# A helical minibinder against RadC

Our target was the DNA repair protein RadC from Betaproteobacteria, possibly a single domain of it. Nothing was tested at the bench: all structures and effects on binding came from computation.

Target: MSRDPIVAQALSLLACQVREADALASPEAARDFVRLRLADRAHEVFACLFLDVQNRVIDYQELFRGTLTQTSVYPREVLIEALACQASAVIMVHNHPSGCANPSRADELLTHTLKQALALVDVRVLDHLIVTRTTVLSFAERGLL

Starting binder: SPFEAYTTDELRAALVRAHERFFRARRRGDWAGVLRVVDEILELLEVWQRRERNGEVSPAMPRQYRRELDEASARARR

Computed backbone of the complex, before any changes:
């Protein structure tokens, strides 16, 4: 369903302001927030934190569609959601139910795809986080971004 | 995809033009235009990235491509 960007933006901002203002006030709080949401999920979930020009989180969206395969993330949906909430940057996040935080080849390819696509619509990828029960691995800290 | 027949230079030029059209459509508030350009960008990137994986193009974007994107952004903002 096409989303009117004005309506979508208003709904996103309201949801973000009501649910997540304190949880997303700092990088540490944002990592804790995503770990709480994703660490214990039984299947892979891909999500994005959308940020404004001041690097404040303005929206959180789970964009994964219910499979355990590499094909479940749709770059079009990521681009459209980023543009609808007028994000200037994103942090991509997903969990590994296996408990191994190491990026797969598919994770690296997805990151490369999304980074190139988002740059063409003026959105920066600041990081990609892999979440397990015990660990949050950062692509940026590992030099994989 | 019609972009399968493009040379690497044609793909690069098409991505630059799509980037410029994106900025112009967004500036106009033309959401339908933005969505059409997003779809075109993704089709072009699919071909480009498949060629990257197959070793048919450089894994890194050439300096000329980066400069062309910056110039296209500047033109679109005027």
């Amino acid at each position: 369903m096409s989303r009117d960007p004005i309506v979508a933006q208003a709904l996103s901002l309201l949801a973000c302001q009501v649910r997540e203002a304190d949880a997303l006030a700092s990088p540490e709080a944002a990592r804790d927030f995503v770990r709480l949401r994703l660490a214990d999920r039984a299947h892979e979930v891909f999500a994005c934190l959308f940020l404004d020009v001041q690097n404040r989180v303005i929206d959180y969206q789970e964009l994964f569609r219910g499979t355990l395969t590499q094909t479940s993330v749709y770059p079009r949906e990521v681009l459209i959601e980023a543009l609808a909430c007028q994000a200037s940057a994103v942090i991509m996040v997903h969990n590994h139910p296996s408990g191994c935080a190491n990026p797969s080849r598919a994770d690296e390819l997805l990151t490369h795809t999304l980074k190139q696509a988002l740059a063409l619509v003026d959105v920066r990828v600041l990081d990609h986080l892999i979440v397990t029960r015990t660990t949050v691995l950062s692509f940026a800290e590992r030099g994989l971004l | 995809s019609p972009f399968e027949a493009y040379t690497t230079d044609e793909l690069r030029a098409a991505l630059v033009r799509a980037h410029e059209r994106f900025f112009r459509a967004r500036r106009r508030g033309d959401w339908a235009g933005v969505l059409r350009v997003v779809d075109e960008i993704l089709e072009l990137l699919e071909v480009w990235q498949r060629r990257e994986r197959n070793g048919e193009v450089s894994p890194a974007m050439p300096r000329q491509y980066r400069r062309e994107l910056d110039e296209a952004s500047a033109r679109a903002r005027r």

The 78-residue binder lay against the target mainly through its first two helices. From helix 1, His19 packed on target Leu120 and hydrogen-bonded to its backbone, Phe22 covered target Leu83 and Val121, and Arg26 paired with target Asp122. Helix 2 laid nonpolar side chains across target Leu79, Ile80, Leu83 and Leu120. Its Asp39 formed a salt bridge with target Arg76, while Gln49 and Glu52 made hydrogen bonds around target His112, Thr113 and Gln116.

Each step was compared with the parent, the best design up to then.

## The flanking helices

We began with F23L+M61L. Phe23, in helix 1, packed on target Asp122; Met61, in helix 3, had no steady contact. The pair was predicted to disfavor complex formation strongly. No reliable pose emerged, so neither edit could be singled out.

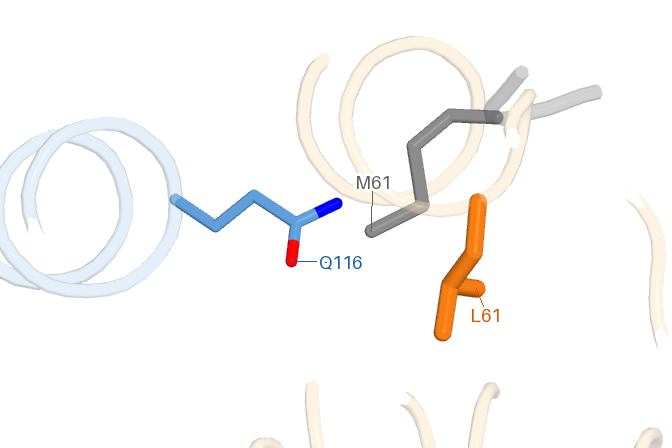
M61L near target Gln116, laid onto the parent's pose, with the old side chain gray, the new one orange and target residues blue. Dashes in these pictures mark polar contacts in a single prediction; the description keeps to bonds found in a majority of the models.

Next came M61L+S73A, at helix 3 positions that both lacked steady contacts. The modelled binder held on about as tightly as the parent, which stayed. Leu61 grazed target Gln116, Ala73 remained unengaged, and the backbone of binder Pro59 gained a hydrogen bond to that glutamine. M61L was apparently tolerable in this pairing.

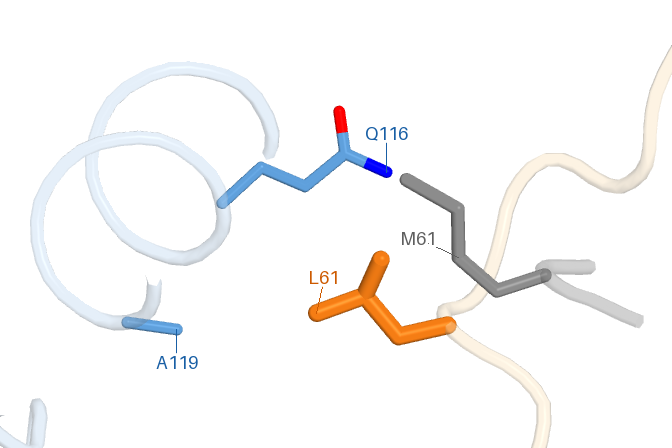
M61L with target Gln116 and Ala119.

L15M changed a helix 1 leucine that only brushed target Leu120. The predicted consequence was a gain in binding, and this became the parent. Met15 packed against that leucine, probably because its longer, flexible side chain could close the gap.

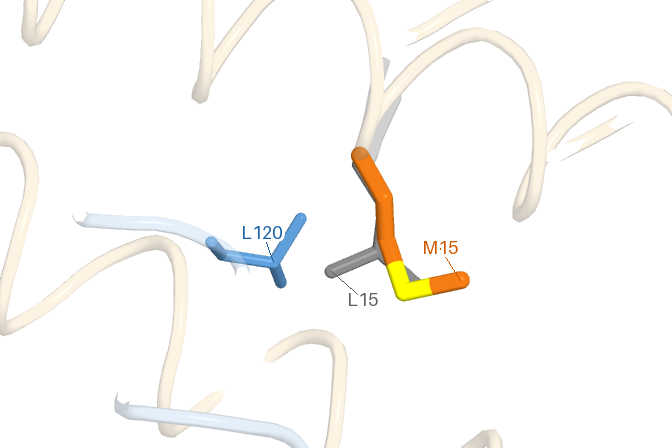
L15M with target Leu120.

## The nonpolar center and its edges

L42M altered a helix 2 leucine resting on target Arg76 and Leu79. Set against the parent, its computed binding was indistinguishable, and the edit was dropped. Methionine kept target Arg76 and traded Leu79 for Pro75, seemingly an even exchange of nonpolar contact.

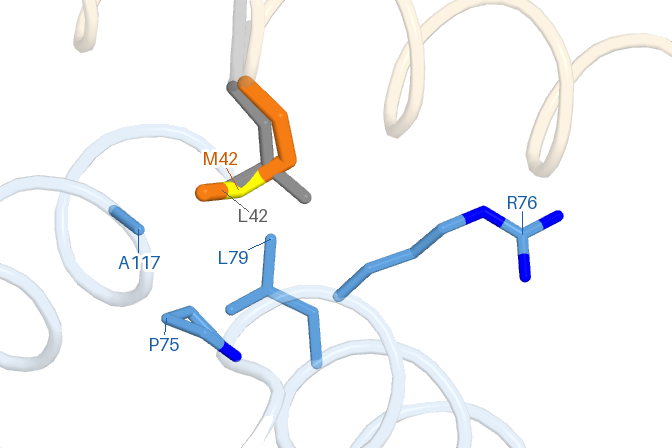
L42M with target Pro75, Arg76, Leu79 and Ala117.

In R26L+L69F, Arg26 of helix 1 had been lightly touching target Leu83, Gln86 and Val121, and Leu69 of helix 3 packed on target Leu120. With these edits, the binder was expected to bind far less strongly, and it had no dependable pose. Losing a charge near target Asp122 or crowding the center with a ring could each have contributed.

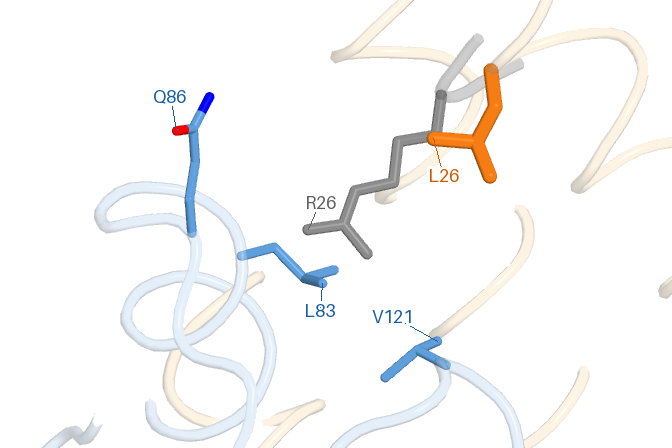
R26L, laid onto the parent's pose, with target Leu83, Gln86 and Val121.

I41V+E52I changed helix 2, where Ile41 packed on target Leu120 and Glu52 hydrogen-bonded to target His112 and Gln116. In the model, this heavily disfavored complex formation, leaving no credible pose. Valine has less reach and isoleucine's side chain cannot hydrogen-bond, so either might have mattered.

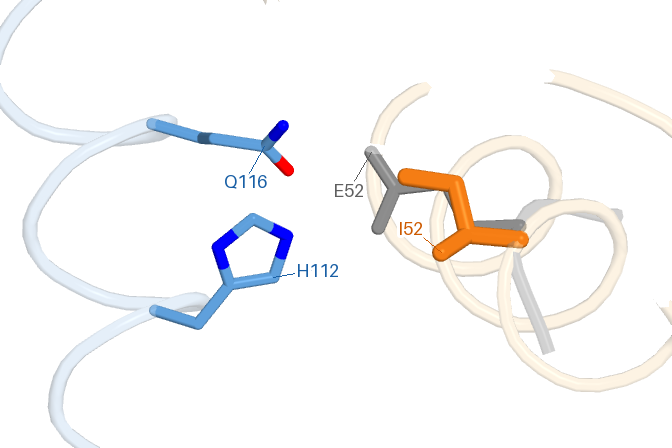
E52I, laid onto the parent's pose, with target His112 and Gln116.

L42Y+P59A replaced the leucine on target Arg76 and Leu79, along with a helix 3 proline skimming target His112 and Gln116. The predicted grip was much looser than the parent's, and the placement uncertain. Tyrosine may have been too bulky, though removing a rigid proline could also have unsettled the binder.

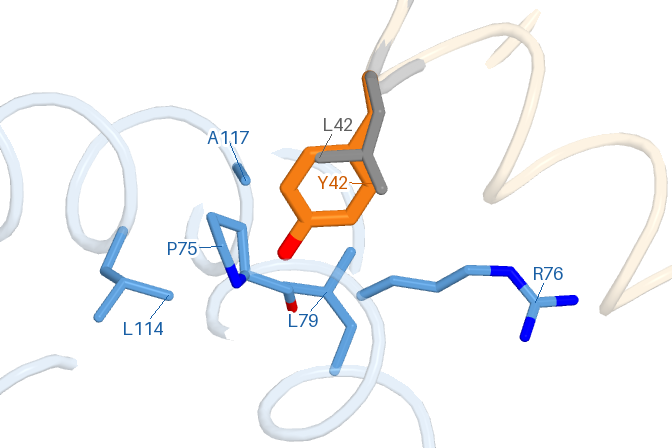
L42Y, laid onto the parent's pose, with target Pro75, Arg76, Leu79, Leu114 and Ala117.

S73A then came alone, at a serine with no steady target contact. It made no real difference to computed binding and was not kept. Alanine found no partner either, suggesting that the hydroxyl contributed little in this parent.

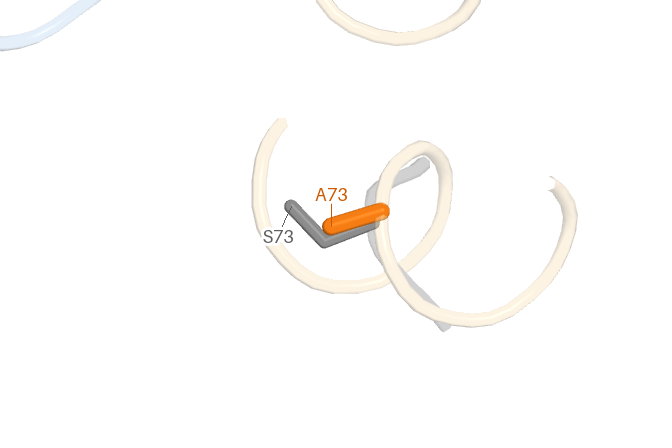
S73A, with no target residue close enough to draw.

F22M+L42Q replaced the ring on target Leu83 and Val121 and the leucine on target Arg76 and Leu79. Predicted binding was far inferior to the parent's, with no trustworthy pose. Giving up a broad aromatic surface while putting a polar amide into a greasy patch plausibly weakened the center, but the effects were not separated.

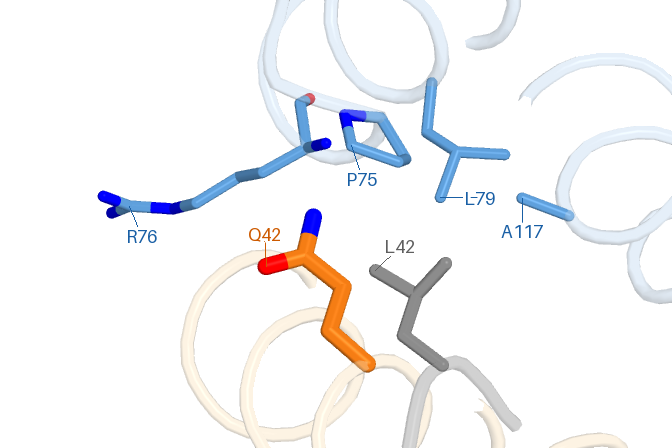
L42Q with target Pro75, Arg76, Leu79 and Ala117.

## Around target Leu120 and the polar rim

F23L+I41M changed the phenylalanine on target Asp122 and the isoleucine on target Leu120. This binder was predicted to bind more strongly and became the parent. Met41 still packed on target Leu120, while Leu23 scarcely reached target Asp122. Binder His19 gained a hydrogen bond to that aspartate, and Asp39 packed on target Arg76. However, binder Met15 and Leu69 stopped packing on target Leu120, and Gln49 lost its bond to target Thr113. The interface may have resettled around the flexible methionine, but the credit belonged to the pair. F23L was evidently not prohibitive in itself.

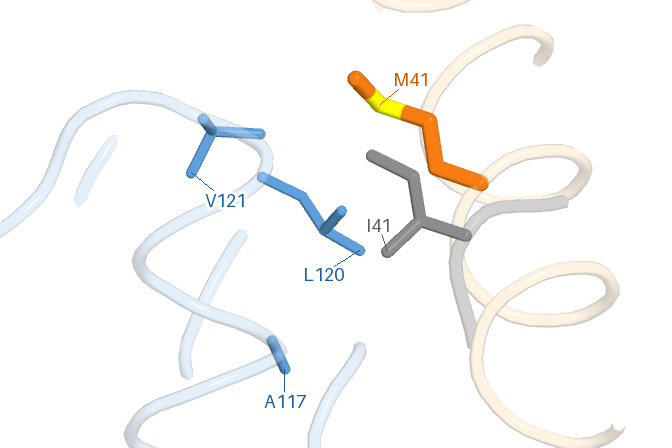
I41M with target Ala117, Leu120 and Val121.

D39I+E52D altered the helix 2 acids: Asp39, salt-bridged to target Arg76, and Glu52, bonded to target His112 and Gln116. The pair likely disfavored complex formation by a wide margin. Ile39 only grazed the arginine, and Asp52 had no steady contact. Presumably one position lacked the charge and the other the reach.

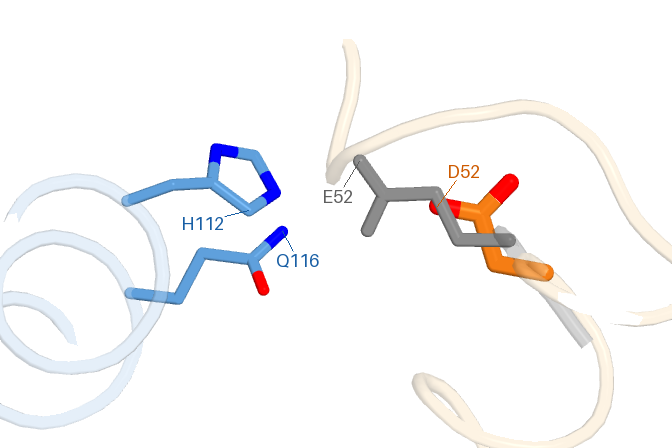
E52D with target His112 and Gln116.

R66Q changed a helix 3 arginine with no lasting target contact. The modelled hold was about as tight as before, so the parent stayed. Gln66 brushed target Ala119; binder Met41 picked up target Val121, while Leu42 let go of target Leu79. The position seemed peripheral.

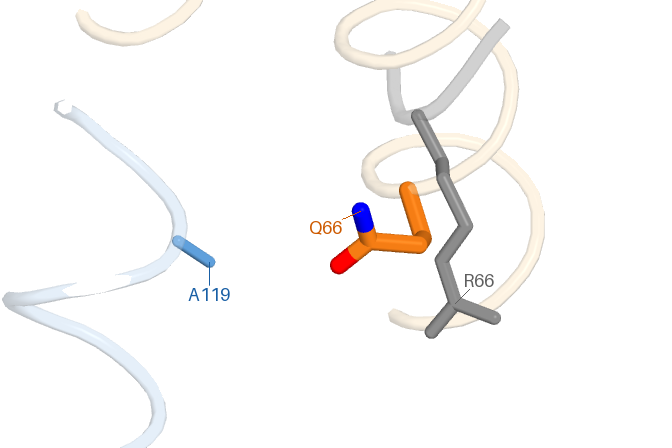
R66Q with target Ala119.

E52I on its own replaced the glutamate that packed on target His112 and bonded to it and Gln116. The result was a loss in predicted binding. Ile52 made no steady contact, supporting the idea that this rim suited a long polar side chain.

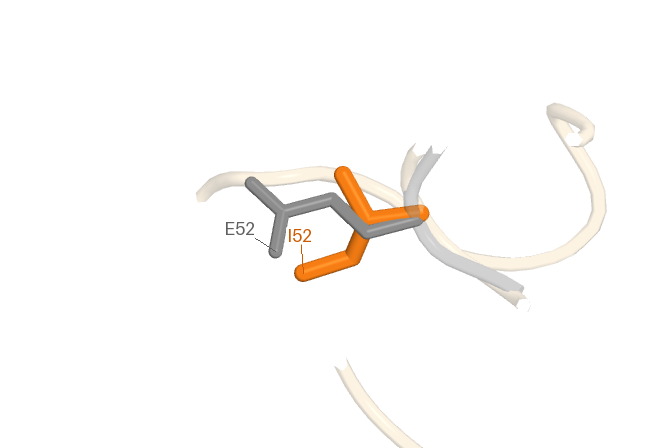
E52I, with the parent laid onto the variant's pose and no target residue close enough to draw.

## Along helix 2

V34I+P62Q changed a helix 2 valine just touching target Leu83 and a helix 3 proline with no steady contact. Computed binding was superior to the parent's, and both edits were carried forward. Ile34 still only grazed the target, and Gln62 stayed unengaged. Elsewhere, binder Met41 gained target Val121, and Gln49 bonded to target Thr113 and packed on Gln116. Binder His19 lost its bond to target Asp122, and packing of Asp39 on target Arg76 and Leu42 on target Leu79 lapsed. The edited residues' own contacts did not explain the gain.

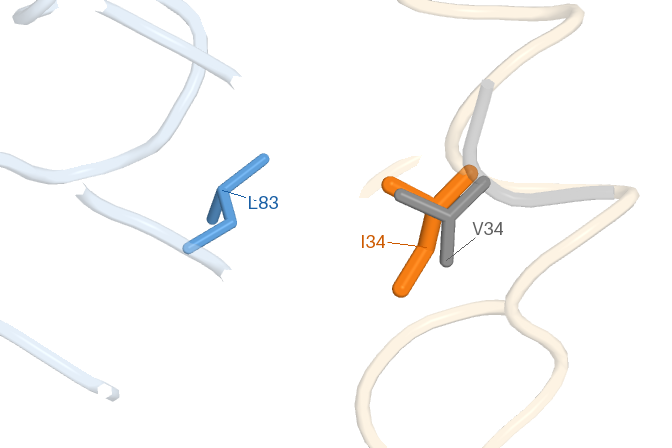
V34I with target Leu83.

M41Q replaced the methionine on target Leu120 and Val121. Predicted binding strength was essentially unchanged, and methionine stayed. Gln41 lost target Val121 but packed on Leu120 and hydrogen-bonded to its backbone, perhaps in compensation. Nearby, binder Leu42 shifted from target Pro75 to Leu79, and Gln49 bonded to the backbone of target Thr113.

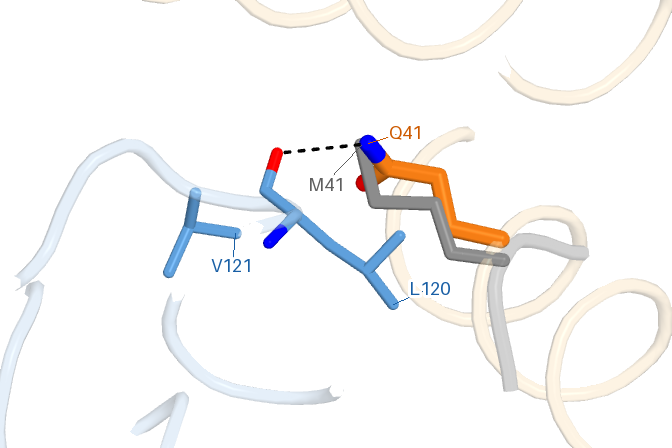
M41Q with target Leu120 and Val121.

I34K+E52I changed the isoleucine grazing target Leu83 and the glutamate bonded to target His112 and Gln116. The model indicated that this disfavored complex formation, and the parent stayed. Neither new residue made steady contact. Binder Leu23 gained packing on target Asp122, but Met41, Leu42 and Gln49 each lost some. Since E52I had hurt alone, the lysine's share remained unclear.

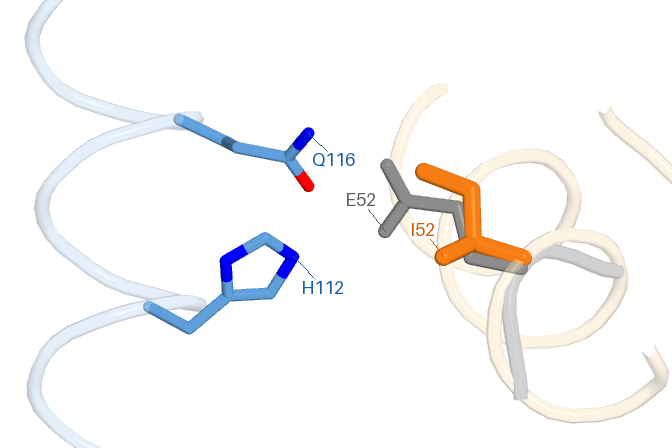
E52I with target His112 and Gln116.

## The whole interface

The best design carried L15M+F23L+V34I+I41M+P62Q and was predicted to bind far better than the start, with a confidently modelled interface.

Final binder: SPFEAYTTDELRAAMVRAHERFLRARRRGDWAGILRVVDEMLELLEVWQRRERNGEVSPAMQRQYRRELDEASARARR

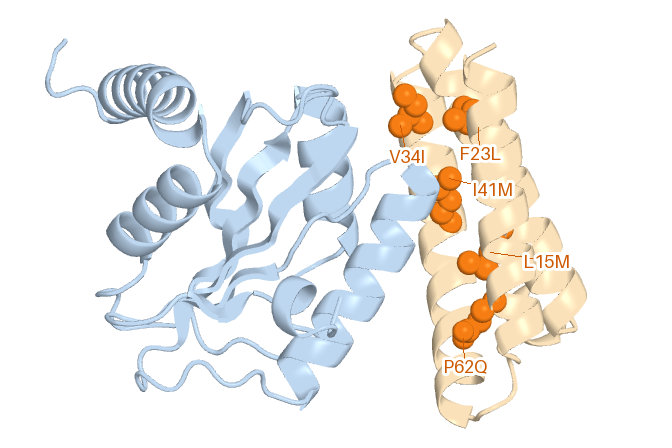
The final complex, with the target pale blue, the binder pale orange and side chains that differ from the start as orange spheres.

The predictions favored nonpolar cover for target Leu120 and Val121, supplied by binder Met15, Met41 and Leu45 alongside His19 and its backbone hydrogen bond. Length seemed useful at positions 15 and 41, where the latter also accepted glutamine. Binder Phe22, Trp31 and Leu35 covered the patch at target Ile80, Leu83 and Ala84, and position 42 took leucine or methionine against target Pro75 and Arg76.

Around that center, the favored designs had matching polar partners: binder Asp39 for target Arg76, Gln49 for target Thr113 and Gln116, Glu52 for target His112 and Gln116, and Arg26 for target Asp122. Binder Ser73, earlier dispensable, also bonded to that aspartate in the final model.

The clearest thing to avoid was losing the long polar side chain at position 52. Tyrosine or glutamine at 42, valine at 41, and the replacements at 22, 26, 39, 59 and 69 also warranted caution, though their predicted penalties came only from paired edits.